The surface this nanobody covers on the bacterial biopolymer transporter Tol is a patch of beta strands and adjoining loops, where aromatic and small hydrophobic side chains lie among histidines and a glutamate.

Target sequence: MQTPKSKVFWLAGVEVATGKGIRYPIQRQHWSVHFNLSPDGKRFAGDGGGPRSVAAPGNGQWIYLFTPRGRELQVEKLVDLRNHDYRLEPNVTFTPDGKWVVFRSNMHGGSHVYAVEVAPAP

Starting nanobody: QVQLQESGGGLVQAGGSLRLSCAASERSVRLNVMGWFRQAPGREREFLAQIRLGDGRTYYAESVKDRTTISRDNAKNTVYLEMNNLNADDTGIYFCAAGRIILLDGVSPFKYWGQGTQVTVSS

Structure prediction before any mutation:
């Protein structure tokens, strides 16, 4: 999913019932070390990246929520990770009910686990 | 925008109790945690207690947990702090705080703050 050599990073989805792959362009500032699919398969979370943790310098340091809108992704910034050192990968993950995004961070010293609530899917 | 308004401060006799309220209003943001801090003259702001608004789970500073209770009334968008057996060291400005992000094993990162309410403990 992530590629250090591309200026545009594609997020591929698979529609389980049909097995189709779906690709969405992801702008460079939204490239992420990890992505995680919501339990209902309709949205993605990404954990951004620091200057040395993804192939594209200038990456944003945020927990992102991506919502497909046609052939594009609507992007919401959930958590500011400006003080996070990406040598610790946040490993963004939805809870099983899809209501929260969980991640780890050293942004307050040490390694801690955080949760942020997400709005229901439209 | 979130606005937090503390009330219930004032003069309290040593050995007495305080009960503070914090009402959250004008909300364009879903709040998930609220808490209380205090600042004594010449000291840094000190965490006292927090409560998760969704499930009511509480977390207290060790130094005050034996005499402190945080509670919520979600229908009124209000949290309360009750502290018993007060002494002069409890004098200070008490701040309500709120946030969207929950730290699962510690003090959550609070983004929104009230103006504070003065509590003065007399001997």
């Amino acid at each position: 999913m992530q590629t250090p050599k591309s200026k545009v990073f594609w997020l591929a989805g698979v529609e389980v019932a049909t097995g189709k792959g779906i690709r969405y362009p992801i702008q460079r500032q939204h490239w992420s070390v990890h992505f995680n699919l919501s339990p209902d398969g309709k949205r993605f979370a990404g954990d951004g990246g620091g200057p040395r943790s993804v192939a594209a310098p200038g990456n944003g340091q945020w927990i992102y929520l991506f919502t497909p809108r046609g052939r594009e992704l609507q992007v919401e910034k959930l958590v500011d990770l400006r003080n996070h050192d990406y040598r610790l990968e946040p490993n963004v993950t939805f809870t099983p009910d899809g209501k929260w995004v969980v991640f780890r961070s050293n942004m307050h010293g040490g390694s801690h686990v955080y949760a942020v609530e997400v709005a229901p899917a439209p | 925008q979130v606005q937090l308004q503390e009330s219930g401060g004032g003069l309290v006799q040593a050995g007495g109790s305080l009960r503070l309220s914090c009402a959250a209003s004008e909300r364009s943001v879903r709040l998930n945690v609220m808490g209380w801090f205090r600042q004594a003259p010449g000291r840094e702001r000190e965490f006292l207690a927090q409560i998760r608004l969704g499930d009511g789970r509480t977390y207290y500073a060790e130094s005050v947990k034996d005499r402190t209770t945080i509670s919520r009334d979600n229908a009124k968008n209000t949290v309360y702090l009750e502290m018993n057996n007060l002494n002069a060291d409890d004098t200070g400005i008490y701040f309500c705080a709120a946030g969207r992000i929950i730290l699962l094993d510690g003090v959550s990162p609070f983004k929104y703050w009230g103006q504070g309410t003065q509590v003065t403990v007399s001997s």

All structures and binding outcomes here are predictions, with no experiment behind them. Residues are numbered sequentially along each chain, not by an antibody scheme.

At the start, the binder's CDR3 loop runs alongside a target strand, its Ile102 and Leu104 forming backbone hydrogen bonds with target Ala115 and Val113. Each mutant is built on and compared with the baseline, the best design so far.

What happens when the binder takes Arg30Asn and Ile102Trp together?

The pair is predicted to destabilize the complex and is dropped. In the baseline, Arg30 in CDR1 forms a salt bridge with target Glu117, and Ile102 rests against target Trp100. The mutant cannot be placed reliably, so its contacts are unknown. Tryptophan may be too bulky at 102, but either change could be responsible.

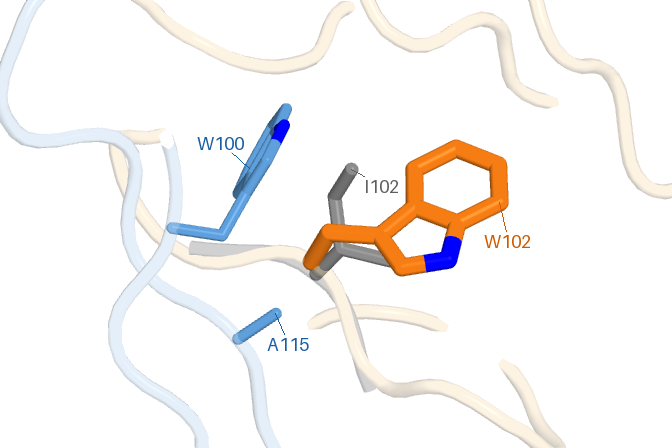
Ile102Trp near target Trp100 and Ala115, with the old side chain gray, the new one orange and target residues blue. These views use one predicted model apiece and draw its polar contacts as dashes; the text goes by what most predictions agree on, which may be fewer bonds.

How does Arg30Trp fare on its own?

This mutant is predicted to bind more weakly, so the baseline stands. A rigid, neutral ring system replaces the flexible, charged partner of target Glu117. It may fit this polar spot poorly, though there is no dependable model of the new contacts.

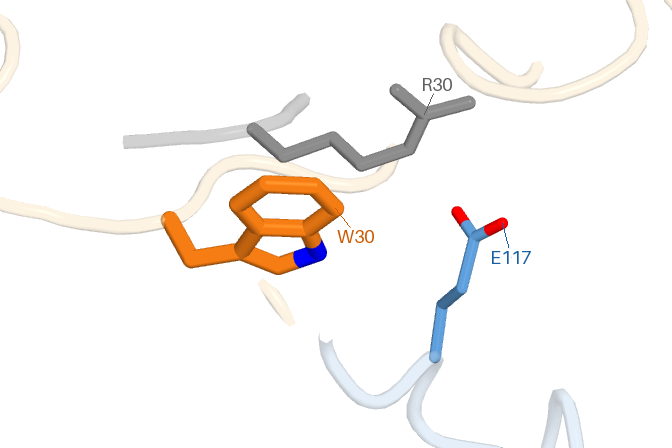
Arg30Trp beside target Glu117.

What about Ile102Tyr with Asp105Asn?

Weaker binding is predicted, and neither change is kept. Tyrosine enlarges the side chain facing target Trp100, while asparagine removes the charge from a residue that hydrogen-bonds to target His112. The mutant's position on the target is uncertain, and the two effects cannot be separated.

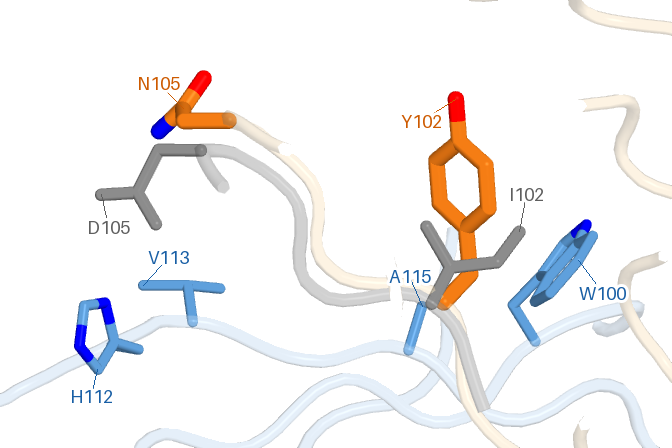
Ile102Tyr and Asp105Asn with target Trp100, His112, Val113 and Ala115.

And if Ile102Tyr comes with Arg100Tyr?

The complex is predicted to be less stable, leaving the starting design as the baseline. Binder Arg100 in CDR3 originally donates a hydrogen bond to the backbone of target Leu78. Tyrosine might not reproduce that bond, or the ring at 102 might be the problem; the modelled arrangement is too uncertain to say.

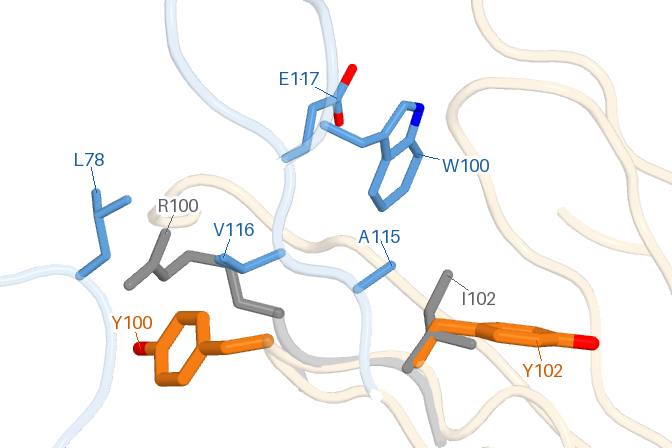
Ile102Tyr and Arg100Tyr with target Leu78, Trp100 and Ala115 to Glu117.

What do Asn32Gly and Gly54Ser do?

They are predicted to stabilize the complex, and both enter the baseline. Binder position 32 in CDR1 gives up its contact with target Trp100, while Ser54 in CDR2 gains one that glycine lacked. Elsewhere, binder Arg100 now meets target Val116, and Arg30 loses its salt bridge. The loops may be settling differently around the tryptophan, but neither change can be credited alone.

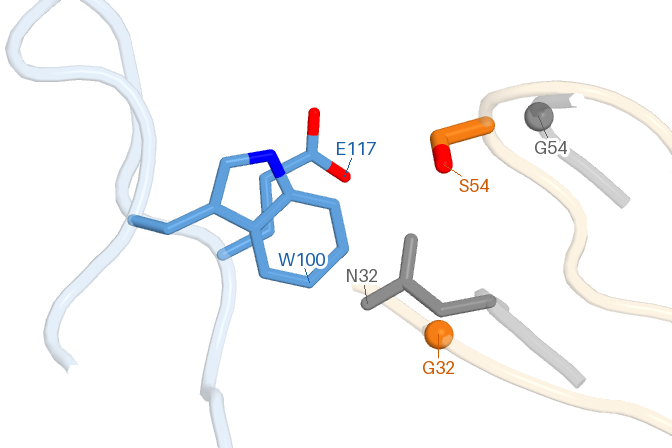
Asn32Gly and Gly54Ser with target Trp100 and Glu117.

How does the binder respond to Leu31Pro and Leu103Ile?

It is predicted to bind far more weakly, and both changes are discarded. Binder Leu31 only grazes target Glu117, whereas Leu103 lies against target His112 and Tyr114. No reliable bound structure emerges. Proline could distort CDR1, or isoleucine's branch near the backbone could crowd the paired strands.

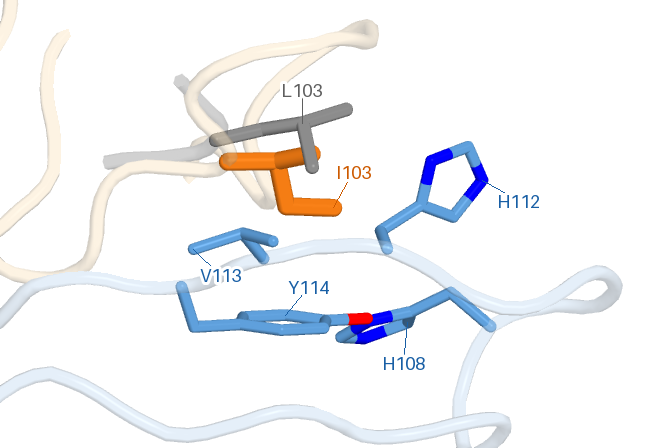
Leu103Ile among target His108, His112, Val113 and Tyr114.

What is the effect of Ile101Asp plus Pro109Val?

The pair is predicted to destabilize the complex severely and is not retained. In CDR3, Ile101 nestles among target Val79, Tyr114 and Val116, and Pro109 touches target His108 and Tyr114. The new contacts are unresolved, but placing a carboxylate in that hydrophobic cluster is a likely cost, since it would shed water with little in return.

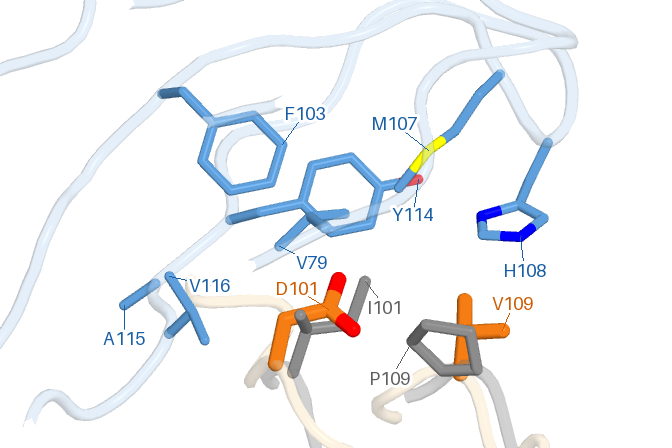
Ile101Asp and Pro109Val with target residues including Val79, His108, Tyr114 and Val116.

Where do Gly99Asp and Val107Ile lead?

This mutant is predicted to bind more tightly and becomes the baseline. Neither CDR3 position touches the target consistently, before or after, so contacts do not explain the gain. An effect on the loop's own shape is possible.

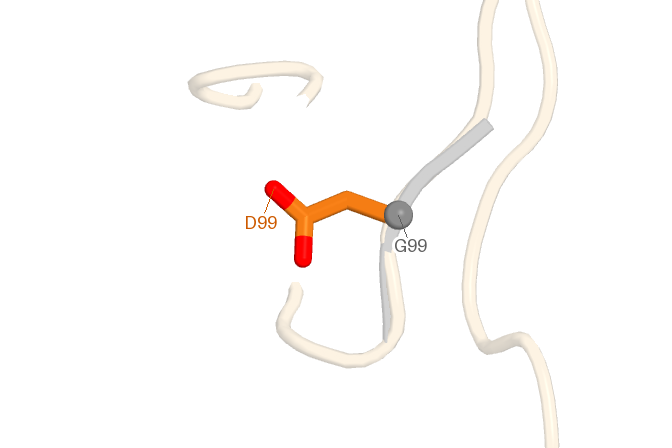
Gly99Asp, with no target residue near enough to draw.

What follows from Leu103Phe and Leu104Phe?

Predicted binding is much weaker, so both leucines stay. Binder Phe103 still meets target His112 and Tyr114. Phe104 keeps the contacts with target Val113 and Ala115 and reaches target Val102, while binder Arg52 now touches target Trp100. However, the backbone hydrogen bond from 104 to Val113 disappears, suggesting that the two rings disturb the strand pairing despite the added contacts.

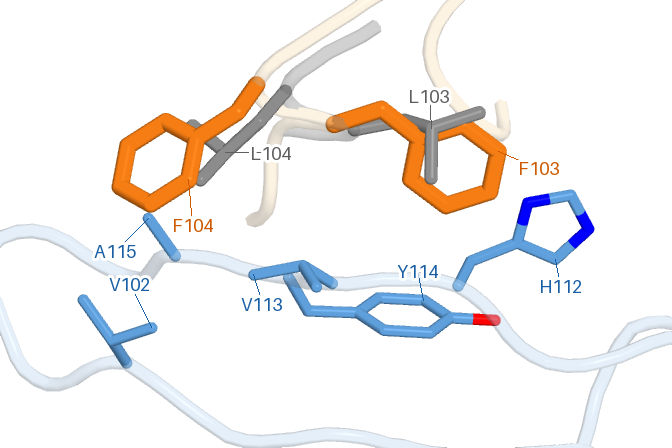
Leu103Phe and Leu104Phe with target Val102 and His112 to Ala115.

How does Arg30Trp behave on the present baseline?

Once again it is predicted to destabilize the complex and is set aside. Binder Arg30 now lies against target Glu117 and Ala119, and tryptophan keeps only the alanine contact. The salt bridge is already absent, so an awkward fit of the large ring seems the likelier cause.

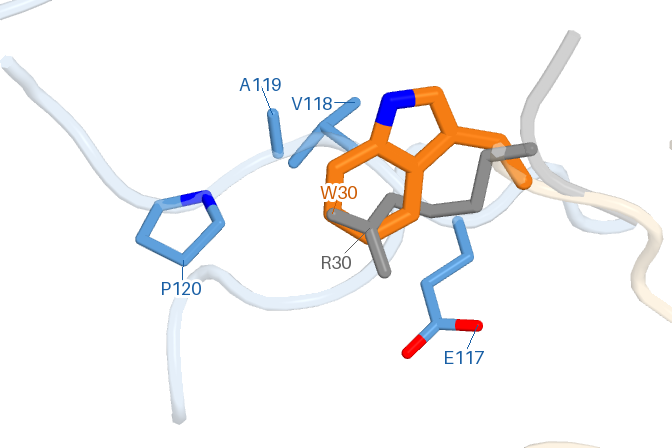
Arg30Trp beside target Glu117, Val118, Ala119 and Pro120.

What does Leu103Asn do?

It is predicted to stabilize the complex and is carried forward. Asparagine touches target His112 and Tyr114 just as leucine does, while binder Arg30 slips away from target Ala119. The contacts show no clear reason for the gain, though a compact amide may suit two rings that bear polar groups of their own.

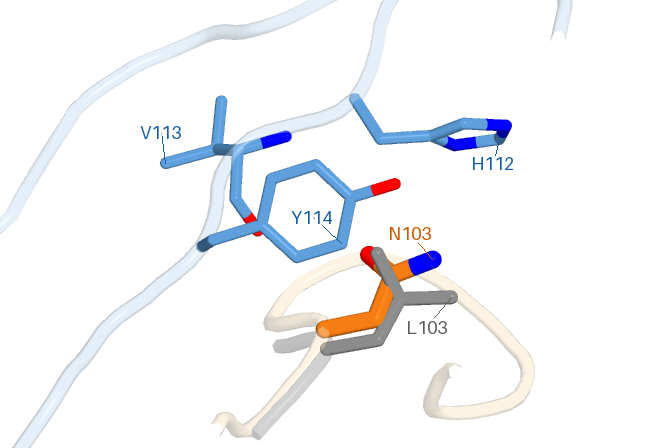
Leu103Asn with target His112, Val113 and Tyr114.

How do Ile102Leu and Asp105Gly compare with the baseline?

Predicted binding is about the same, and the baseline is unchanged. Binder Leu102 preserves both the packing against target Trp100 and the backbone bond to target Ala115. Binder Asp105 only brushes target His112 and Val113 at this stage, so there may be little to lose. Glycine still skims Val113, although binder Leu104 no longer packs against it.

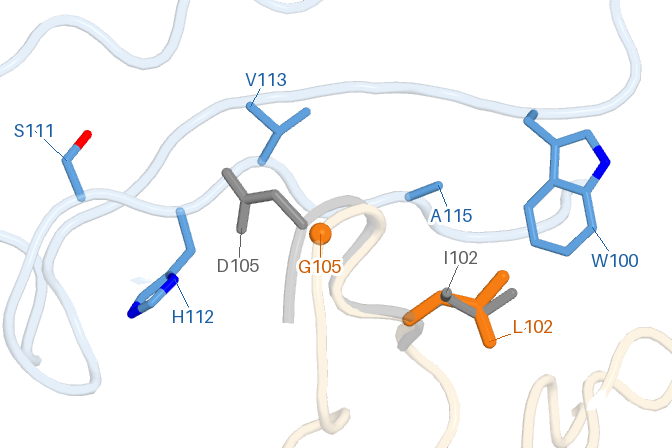
Ile102Leu and Asp105Gly with target Trp100, Ser111, His112, Val113 and Ala115.

What happens with Ile102Phe alone?

The mutant is predicted to bind more weakly, and isoleucine remains. The backbone bond to target Ala115 survives, but the contact with target Trp100 is lost. An aromatic ring apparently cannot settle where an aliphatic side chain does, which agrees with the earlier mutants carrying tryptophan or tyrosine here.

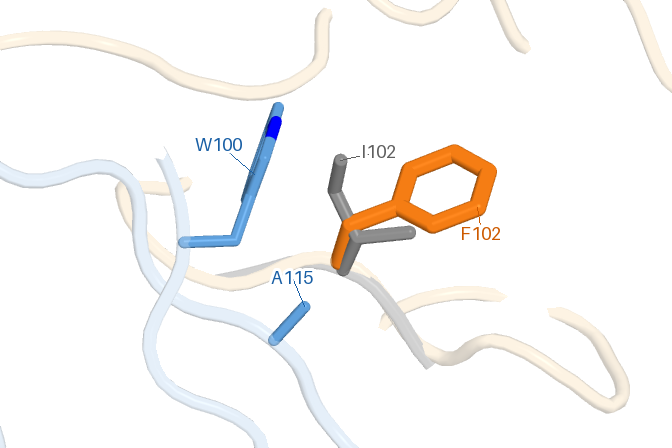
Ile102Phe near target Trp100 and Ala115.

And Leu104Phe by itself?

This change is predicted to destabilize the complex and is rejected. Phenylalanine keeps the packing against target Val113 and Ala115, adds target Val102, and this time retains the backbone bond. No lost contact accounts for the result, so the larger ring may fit only with strain.

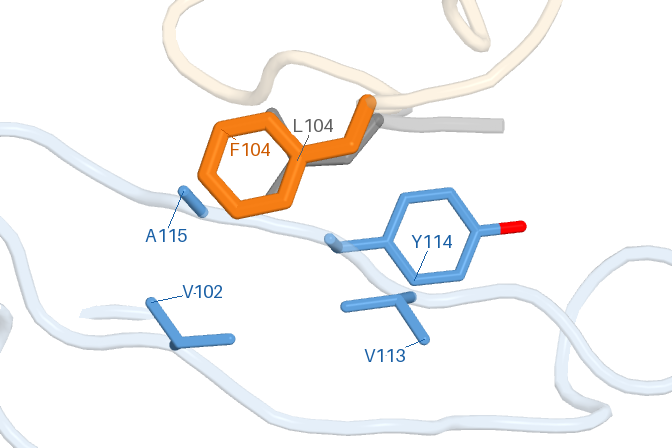
Leu104Phe with target Val102, Val113, Tyr114 and Ala115.

What does Pro109Val do on its own?

Tighter binding is predicted, and valine joins the baseline. It stays against target His108 but leaves target Tyr114. Binder Asp105 gains a hydrogen bond to the backbone of target Val113, Arg30 regains target Ala119, and Arg100 loses a salt bridge with target Glu76. Removing proline's constraint may let CDR3 resettle. The result also points to Ile101Asp as the earlier pair's liability, although the baseline has since changed.

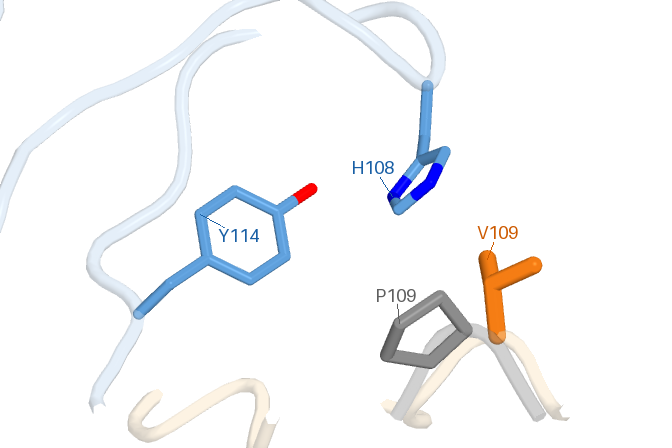
Pro109Val beside target His108 and Tyr114.

What comes of Arg30Asn with Ile102Val?

The predicted stability hardly moves, so the baseline is kept. Binder Asn30 loses target Ala119 and only grazes target Glu117, while binder Val102 maintains the contact with target Trp100 and the bond to target Ala115. This suggests that arginine is dispensable here and that a smaller aliphatic residue suffices at 102.

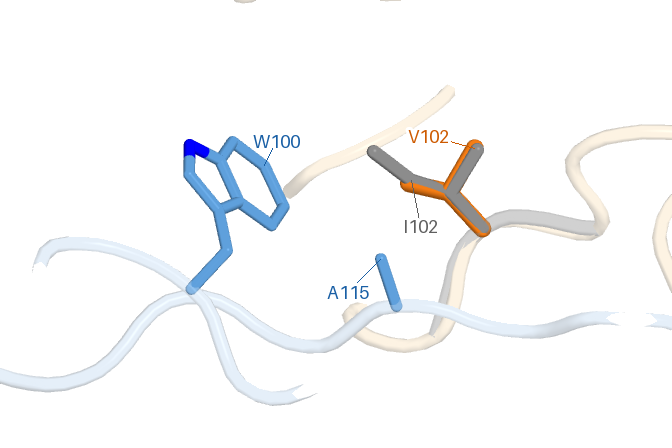
Ile102Val near target Trp100 and Ala115.

Which design comes out best overall?

It carries Asn32Gly, Gly54Ser, Gly99Asp, Leu103Asn, Val107Ile and Pro109Val. Its interface is modelled with confidence, and it is predicted to bind far more tightly than the starting nanobody.

Final sequence: QVQLQESGGGLVQAGGSLRLSCAASERSVRLGVMGWFRQAPGREREFLAQIRLSDGRTYYAESVKDRTTISRDNAKNTVYLEMNNLNADDTGIYFCAADRIINLDGISVFKYWGQGTQVTVSS

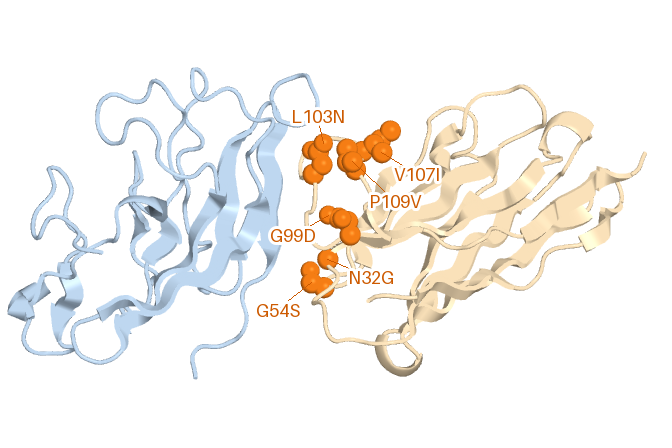
The final complex, with the target pale blue, the binder pale orange and side chains that differ from the start as orange spheres.

What does this target want from a binder?

The predictions favor a CDR3 that pairs with the target strand, through backbone bonds from binder 102 and 104 to target Ala115 and Val113. They favor aliphatic side chains along it: isoleucine at 101 against target Val79 and Tyr114, isoleucine, leucine or valine at 102 against target Trp100, and leucine at 104. Asparagine is preferred to leucine at 103, and valine to proline at 109.

Around that core, binder Arg100 and Asp105 supply hydrogen bonds, though the aspartate appears replaceable, and Ser54 meets target Trp100. Binder Gly32 with Ser54, and Asp99 with Ile107, are supported only as pairs. The predictions argue against aromatic rings at binder 30, 102 and 104. Less certainly, because these changes appear only in pairs, they also disfavor aspartate at 101, proline at 31, and isoleucine or phenylalanine at 103.